# Design review: a minibinder against MIF

The target is macrophage migration inhibitory factor (MIF) from Bacillota.

Target sequence: MPICQLKTNYPMDAAAREALLLDTATTAAELLNKPLAAVMAMLDPCDMRMNGTDDTVFFAEFRYVLPPEFSKEKQAFLDRFADRMLALFRQHTGVDPHRIYMQFTEMARESAWKYTGKD

Starting binder sequence: SNSSNGSGGLSVSLAKIEDEDGNEFAAIVFRQDGKYEARLYDLNAQKLVAIIESKDAQELVDQVVAHVPESSKEKLRKKLEEVLAQ

In silico complex, binder last:
């Protein structure tokens, strides 16, 4: 049930947007030890600015239920997650690392609903 | 590699195909500073299949298509060549 919400003012055509979403979702699935089918990734192009300019910025929020295997090393896990996503966003957009913000939002299991019926 | 050149010479492309058997593949192709990287995905299996790096576009194409079924090879090769020609 990982959710990746991306916001950027970097201009991308349809192919570039699809590539970013596919790579982000796949990377999040690997980092969280979840099947790719469980990951939802979205991209919101929007007007943005930071430090007095509208040069490229990138904001990402990752919502997840922390896998139990990482509960004793949560900060180390989040640092690896951020390092991997930093490399990913730079590889896709060339964004300056100082213009990337990431929010890691841990969900309680009872607050992370998904459909579990047949089909 | 020098990380100080984050924005220069960057190109991101996508080669996506569906063959006659219903197999679907996508390759994300990164180009920077005369180097190529491809990330090949099997879309039906929802898996990353391979990461290929090369300084030669033809070698990249050959290595990528080696990871797909015979029914997909010609379509994927053609699409990769199209994307790499800009």
């Amino acid at each position: 049930m990982p959710i990746c919400q991306l916001k950027t003012n970097y201009p991308m055509d349809a192919a570039a947007r699809e590539a970013l979403l596919l790579d982000t979702a796949t990377t999040a699935a690997e980092l969280l030890n979840k099947p790719l089918a469980a990951v939802m990734a979205m991209l919101d192009p929007c007007d943005m600015r930071m430090n007095g300019t509208d040069d490229t910025v990138f904001f990402a929020e990752f919502r997840y239920v922390l896998p139990p295997e990482f509960s004793k090393e949560k900060q180390a896990f989040l640092d690896r997650f951020a390092d991997r996503m930093l490399a990913l966003f730079r590889q896709h957009t060339g964004v300056d690392p100082h213009r990337i913000y990431m929010q890691f939002t841990e969900m309680a299991r009872e607050s992370a609903w998904k459909y579990t019926g047949k089909d | 590699s020098n990380s100080s050149n984050g924005s220069g010479g960057l190109s991101v492309s996508l080669a996506k195909i569906e063959d006659e058997d219903g197999n679907e593949f996508a390759a994300i192709v990164f180009r920077q500073d005369g180097k190529y990287e491809a990330r090949l995905y099997d879309l039906n299996a929802q898996k990353l299949v391979a990461i290929i790096e090369s300084k030669d576009a033809q070698e990249l194409v050959d290595q990528v298509v080696a990871h797909v079924p015979e029914s997909s090879k010609e379509k994927l090769r053609k699409k990769l060549e199209e994307v790499l020609a800009q």

All structures and binding effects here are computed predictions, not measurements.

## 1. I28K

Binder I28, on strand 2, rests against target A19 and H92. Engineered into the starting design, I28K is predicted to loosen binding greatly. The mutant cannot be placed reliably on MIF, probably because lysine brings a charge into a largely nonpolar contact. The starting design remains the current lead.

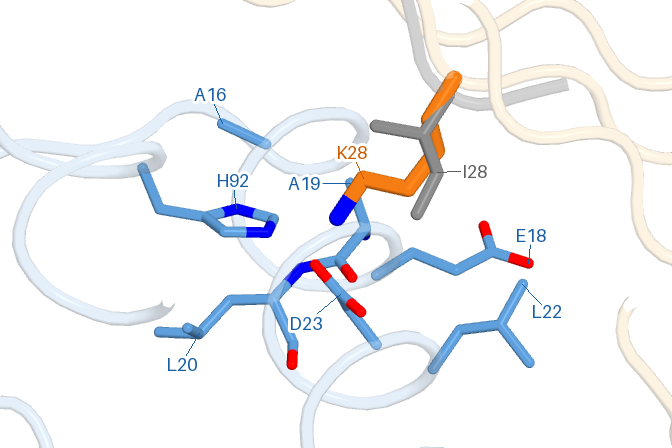
I28K overlaid on the earlier pose, with the old side chain gray, the new one orange and target residues, including A19 and H92, blue. These views use one predicted model apiece and draw its polar contacts as dashes; the text follows the consensus of the predictions, so the two can differ.

## 2. Y41M

On binder strand 3, Y41 lies against target L22 and T26. Compared with the current lead, Y41M is predicted to reduce affinity. Methionine keeps both contacts and also touches target D23, which suggests that reaching this helix is not enough and that tyrosine's particular shape or hydroxyl matters.

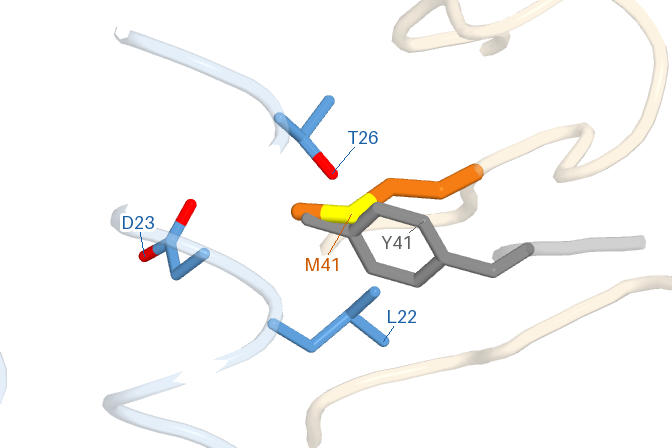
Y41M beside target L22, D23 and T26.

## 3. F30Q

Binder F30, on strand 2, covers target Q91 and H92. The F30Q mutant is modelled to engage MIF far less strongly than the current lead does. No dependable binding arrangement emerges; a flexible amide is presumably a poor substitute for a flat ring.

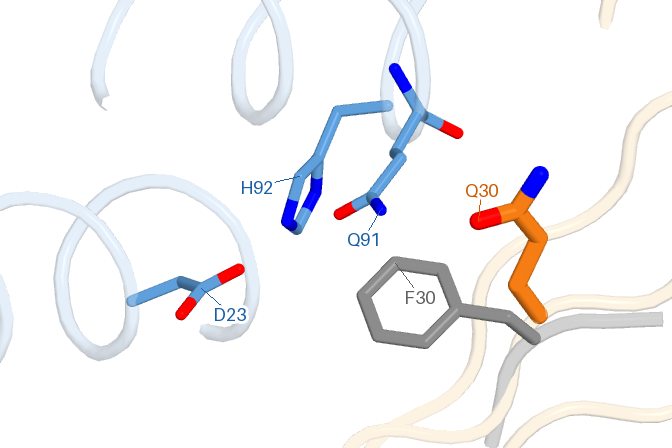
F30Q with target D23, Q91 and H92.

## 4. S3T/L14E

Binder loop residue S3 has no lasting target contact, while L14, on strand 1, meets target A15 and E18. If the binder takes on S3T/L14E, its engagement will likely be severely impaired. The mutant's placement is uncertain. Repulsion between the new glutamate and target E18 is plausible, although neither mutation is tested alone.

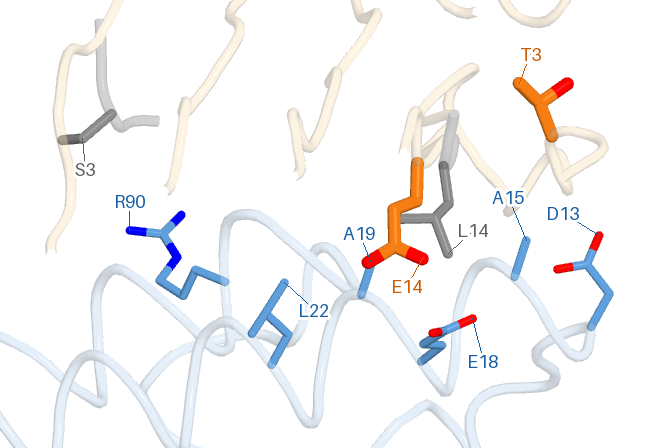
S3T/L14E, with target residues including A15, E18 and A19.

## 5. F30D

Aspartate replaces the binder ring that lies against target Q91 and H92. For this binder, F30D is expected to hinder binding greatly. D30 touches and hydrogen-bonds to target Q91 but loses H92. The binder shifts, bringing its V12 to target Q91 and its I28 to target L22. These gains apparently cannot make up for the missing ring.

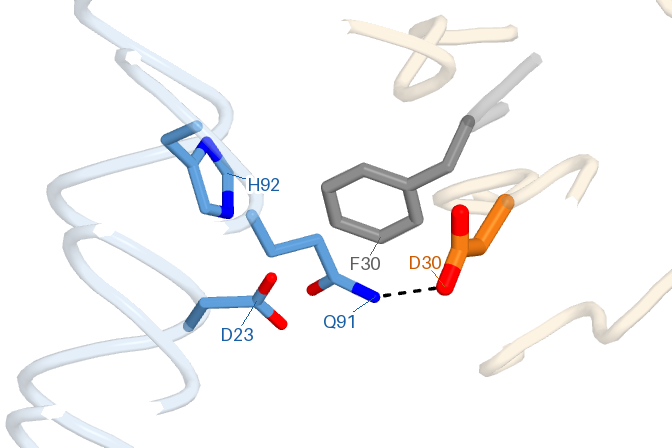
F30D near target D23, Q91 and H92.

## 6. F30W

This mutation enlarges the binder ring facing target Q91 and H92. With F30W in place, predicted binding is weaker than for the current lead. Tryptophan retains both contacts and adds a hydrogen bond to the target Q91 backbone. It costs less than glutamine or aspartate, suggesting that the site prefers an aromatic ring, ideally of phenylalanine's size.

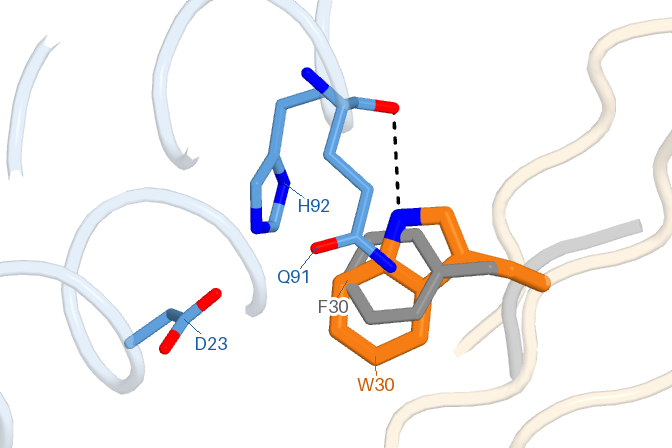
F30W alongside target D23, Q91 and H92.

## 7. V12D

Binder V12, on strand 1, touches target H92. Introduced into the current lead, V12D is predicted to loosen binding sharply. No reliable complex results, perhaps because a carboxylate is costly to strip of water in the space valine fills.

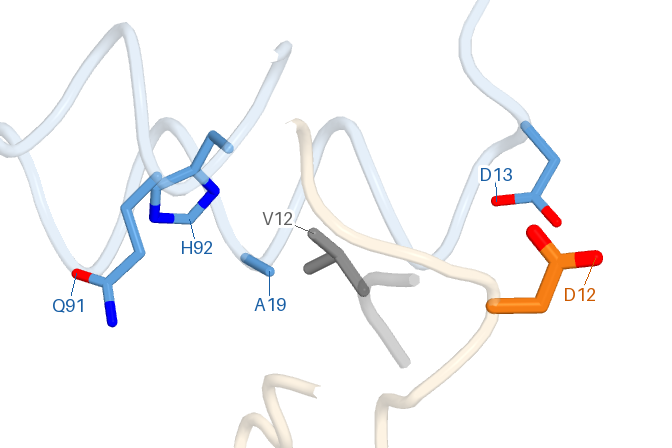
V12D overlaid on the earlier pose, with target D13, A19, Q91 and H92.

## 8. E24K

Binder E24, on strand 2, makes no persistent contact with MIF. Relative to the current lead, E24K is predicted to enhance affinity. Lysine makes no persistent contact either, so direct interactions do not explain the gain. The E24K mutant becomes the current lead.

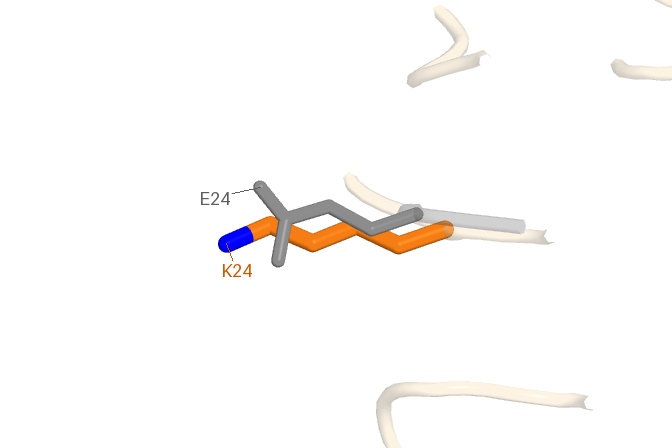
E24K, with no target residue close enough to draw.

## 9. L10I/Y41W

Binder loop residue L10 touches target Q91 and T93. Binder Y41 meets target L22 and T26 and, in the current lead, hydrogen-bonds to D23. The L10I/Y41W mutant is computed to engage MIF less strongly than that lead.

I10 keeps only target T93, while W41 holds target D23 and T26 but trades L22 for T27. The binder shifts, gaining contacts elsewhere while its V12 and I28 both leave target H92. The larger ring may displace the sheet, but the two mutations' effects cannot be separated.

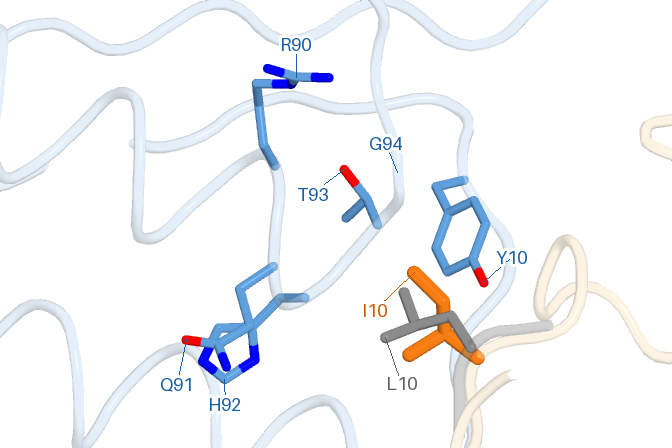
L10I from the double mutant, with target residues including Q91, H92 and T93.

## 10. E37K

On binder strand 3, E37 hydrogen-bonds to target Q91. If the binder adopts E37K, engagement will likely be greatly impaired. Lysine finds no stable partner and the binder moves, separating its L10 from target Q91 and its F30 from target H92. The likely cause is that lysine cannot accept a hydrogen bond from the glutamine amide.

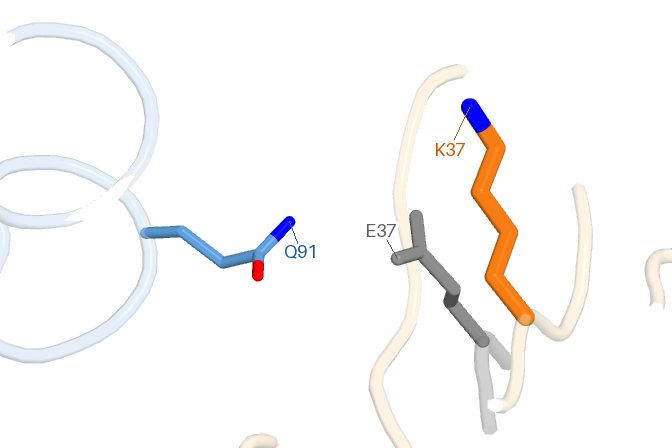
E37K and target Q91.

## 11. L10I/K16G

Binder L10 contacts target Q91 and T93, and binder K16, on strand 1, forms a salt bridge with target E18. L10I/K16G is predicted to hinder binding. I10 only grazes the target around Q91 and T93, and G16 has no lasting contact. Among other adjustments, binder Q46 stops resting against target A37. The lost salt bridge, a more flexible strand and isoleucine's altered shape could each contribute.

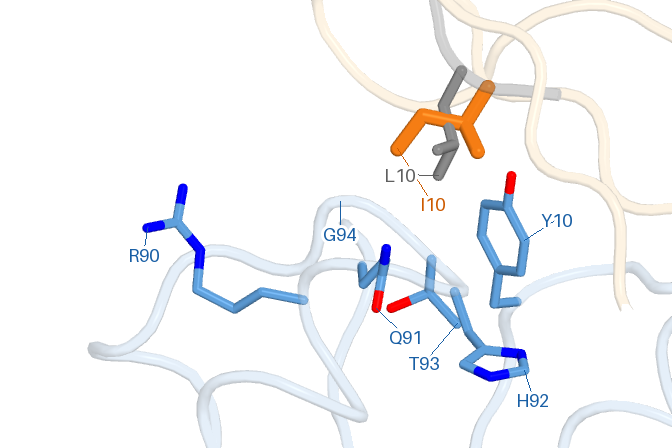
L10I from L10I/K16G, with target Y10 and R90 through G94.

## 12. V12W

Tryptophan replaces the small binder valine next to target H92. With V12W in place, modelled binding is much weaker than for the current lead. The mutant has no well-defined position on MIF. Since tryptophan is also hydrophobic, excess bulk is the likely problem.

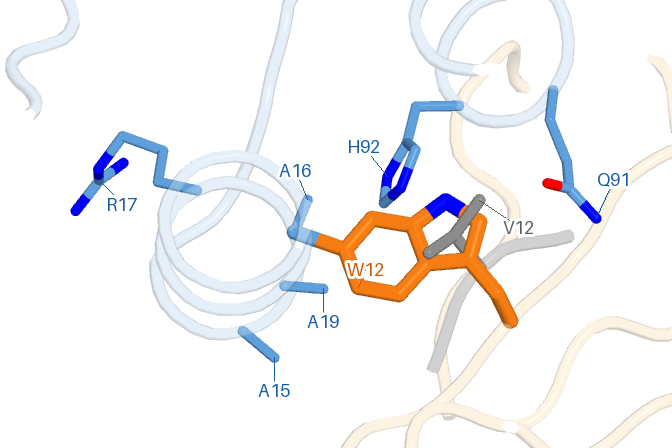
V12W among target residues including A16, A19 and H92.

## 13. E37Y

Tyrosine replaces the binder glutamate that hydrogen-bonds to target Q91. Built into the current lead, E37Y is expected to loosen binding substantially. Y37 makes no sustained contact, and binder I28 and F30 both lose target H92. As with lysine, removing the carboxylate seems to unsettle the neighboring contacts.

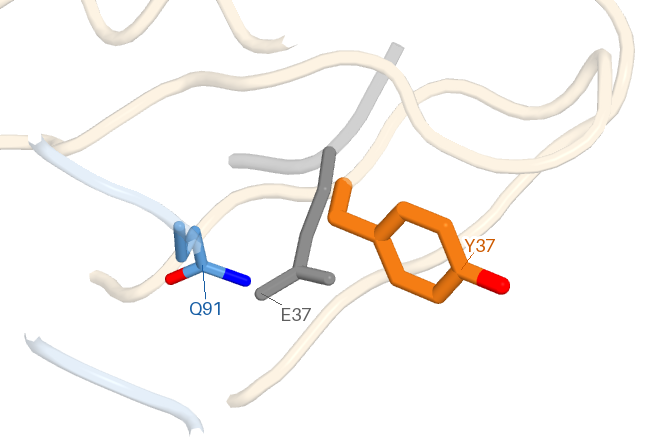
E37Y and target Q91.

## 14. R39K/V49A

Binder R39, on strand 3, forms a salt bridge with target D23, while binder V49, on strand 4, has no regular target contact. Compared with the current lead, R39K/V49A is predicted to enhance affinity greatly.

K39 keeps the salt bridge, lies closely against target D23 and hydrogen-bonds to target Q91, although binder L10 loses Q91. Lysine thus links two helical stretches of MIF, a plausible source of the gain, but an indirect contribution from V49A cannot be excluded. Both mutations join E24K in the current lead.

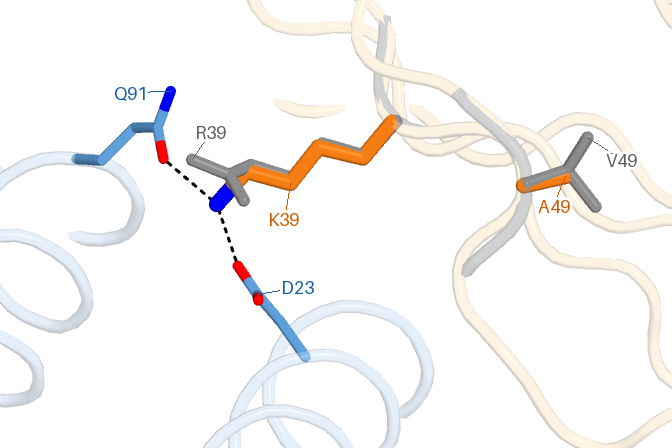
R39K/V49A with target D23 and Q91.

## 15. F30M

Binder F30 still covers target Q91 and H92. The F30M mutant is predicted to engage MIF far less strongly than the current lead. Methionine keeps Q91 but misses H92, and binder L43 loses target L22. Hydrophobicity without a ring appears insufficient here.

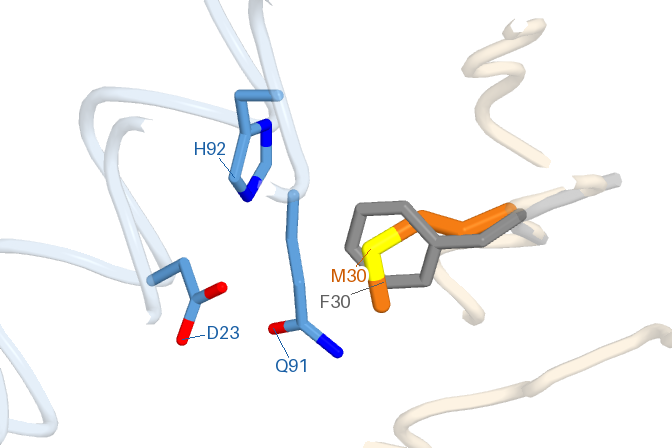
F30M beside target D23, Q91 and H92.

## 16. K39Y/L43R

Binder K39 links target D23 and Q91, and binder loop residue L43 leans on target L22. If the binder takes on K39Y/L43R, engagement will likely be severely impaired. Y39 retains target Q91 but loses D23, R43 finds no stable partner, and binder Q46 no longer rests against target A37. Losing the salt bridge, the nonpolar contact or both could explain the drop.

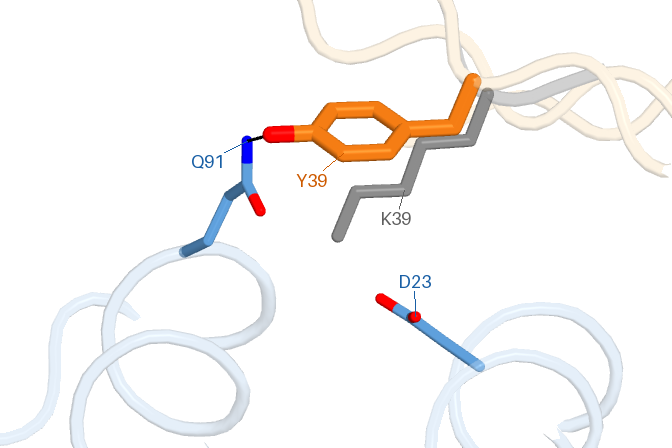
K39Y from the double mutant, with target D23 and Q91.

## 17. V12Y

Tyrosine replaces binder V12, which contacts target H92. For this binder, V12Y is computed to hinder binding greatly. Y12 meets target A16 instead of H92, while binder L10 picks up target G94. Together with the aspartate and tryptophan mutants, this suggests that the position needs a small, nonpolar side chain.

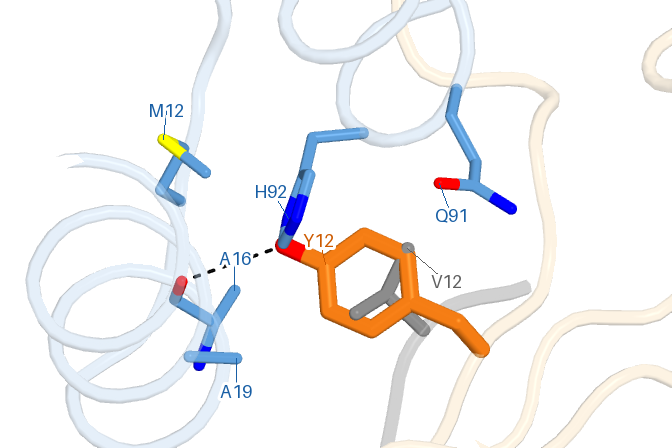
V12Y among target residues including A16, A19 and H92.

## Final design and target preferences

The best design carries E24K/R39K/V49A. It is predicted to bind far more strongly than the starting binder, with a confidently modelled interface.

Final binder sequence: SNSSNGSGGLSVSLAKIEDEDGNKFAAIVFRQDGKYEAKLYDLNAQKLAAIIESKDAQELVDQVVAHVPESSKEKLRKKLEEVLAQ

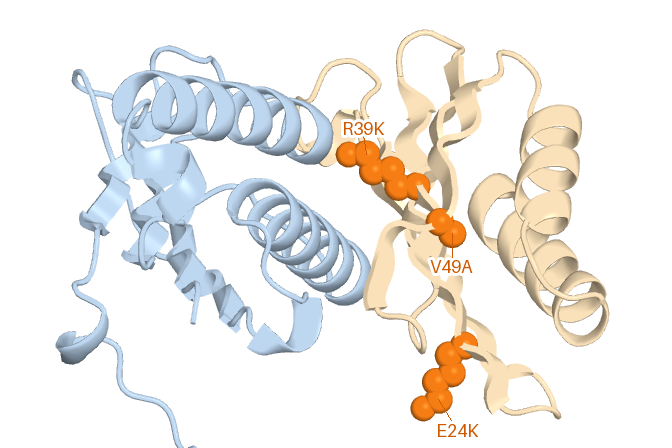
The final complex, with MIF pale blue, the binder pale orange and side chains that differ from the start as orange spheres.

The predictions favor a binder sheet that surrounds target H92 with closely fitting nonpolar side chains: a small valine at 12, isoleucine at 28 and phenylalanine at 30. Beside these, they favor glutamate at binder position 37 for target Q91, and lysine at 39 to link target D23 and Q91, although that lysine's benefit is seen only alongside V49A. Tyrosine is preferred at binder position 41, against target L22 and T26, and E24K is favored without an evident contact.

Binder L10, L14, K16 and L43 seem worth keeping, but the evidence comes only from double mutants. The predictions argue against charge at binder positions 12, 28 and 30, bulky rings at 12, removing or enlarging the ring at 30, and giving up the carboxylate at 37.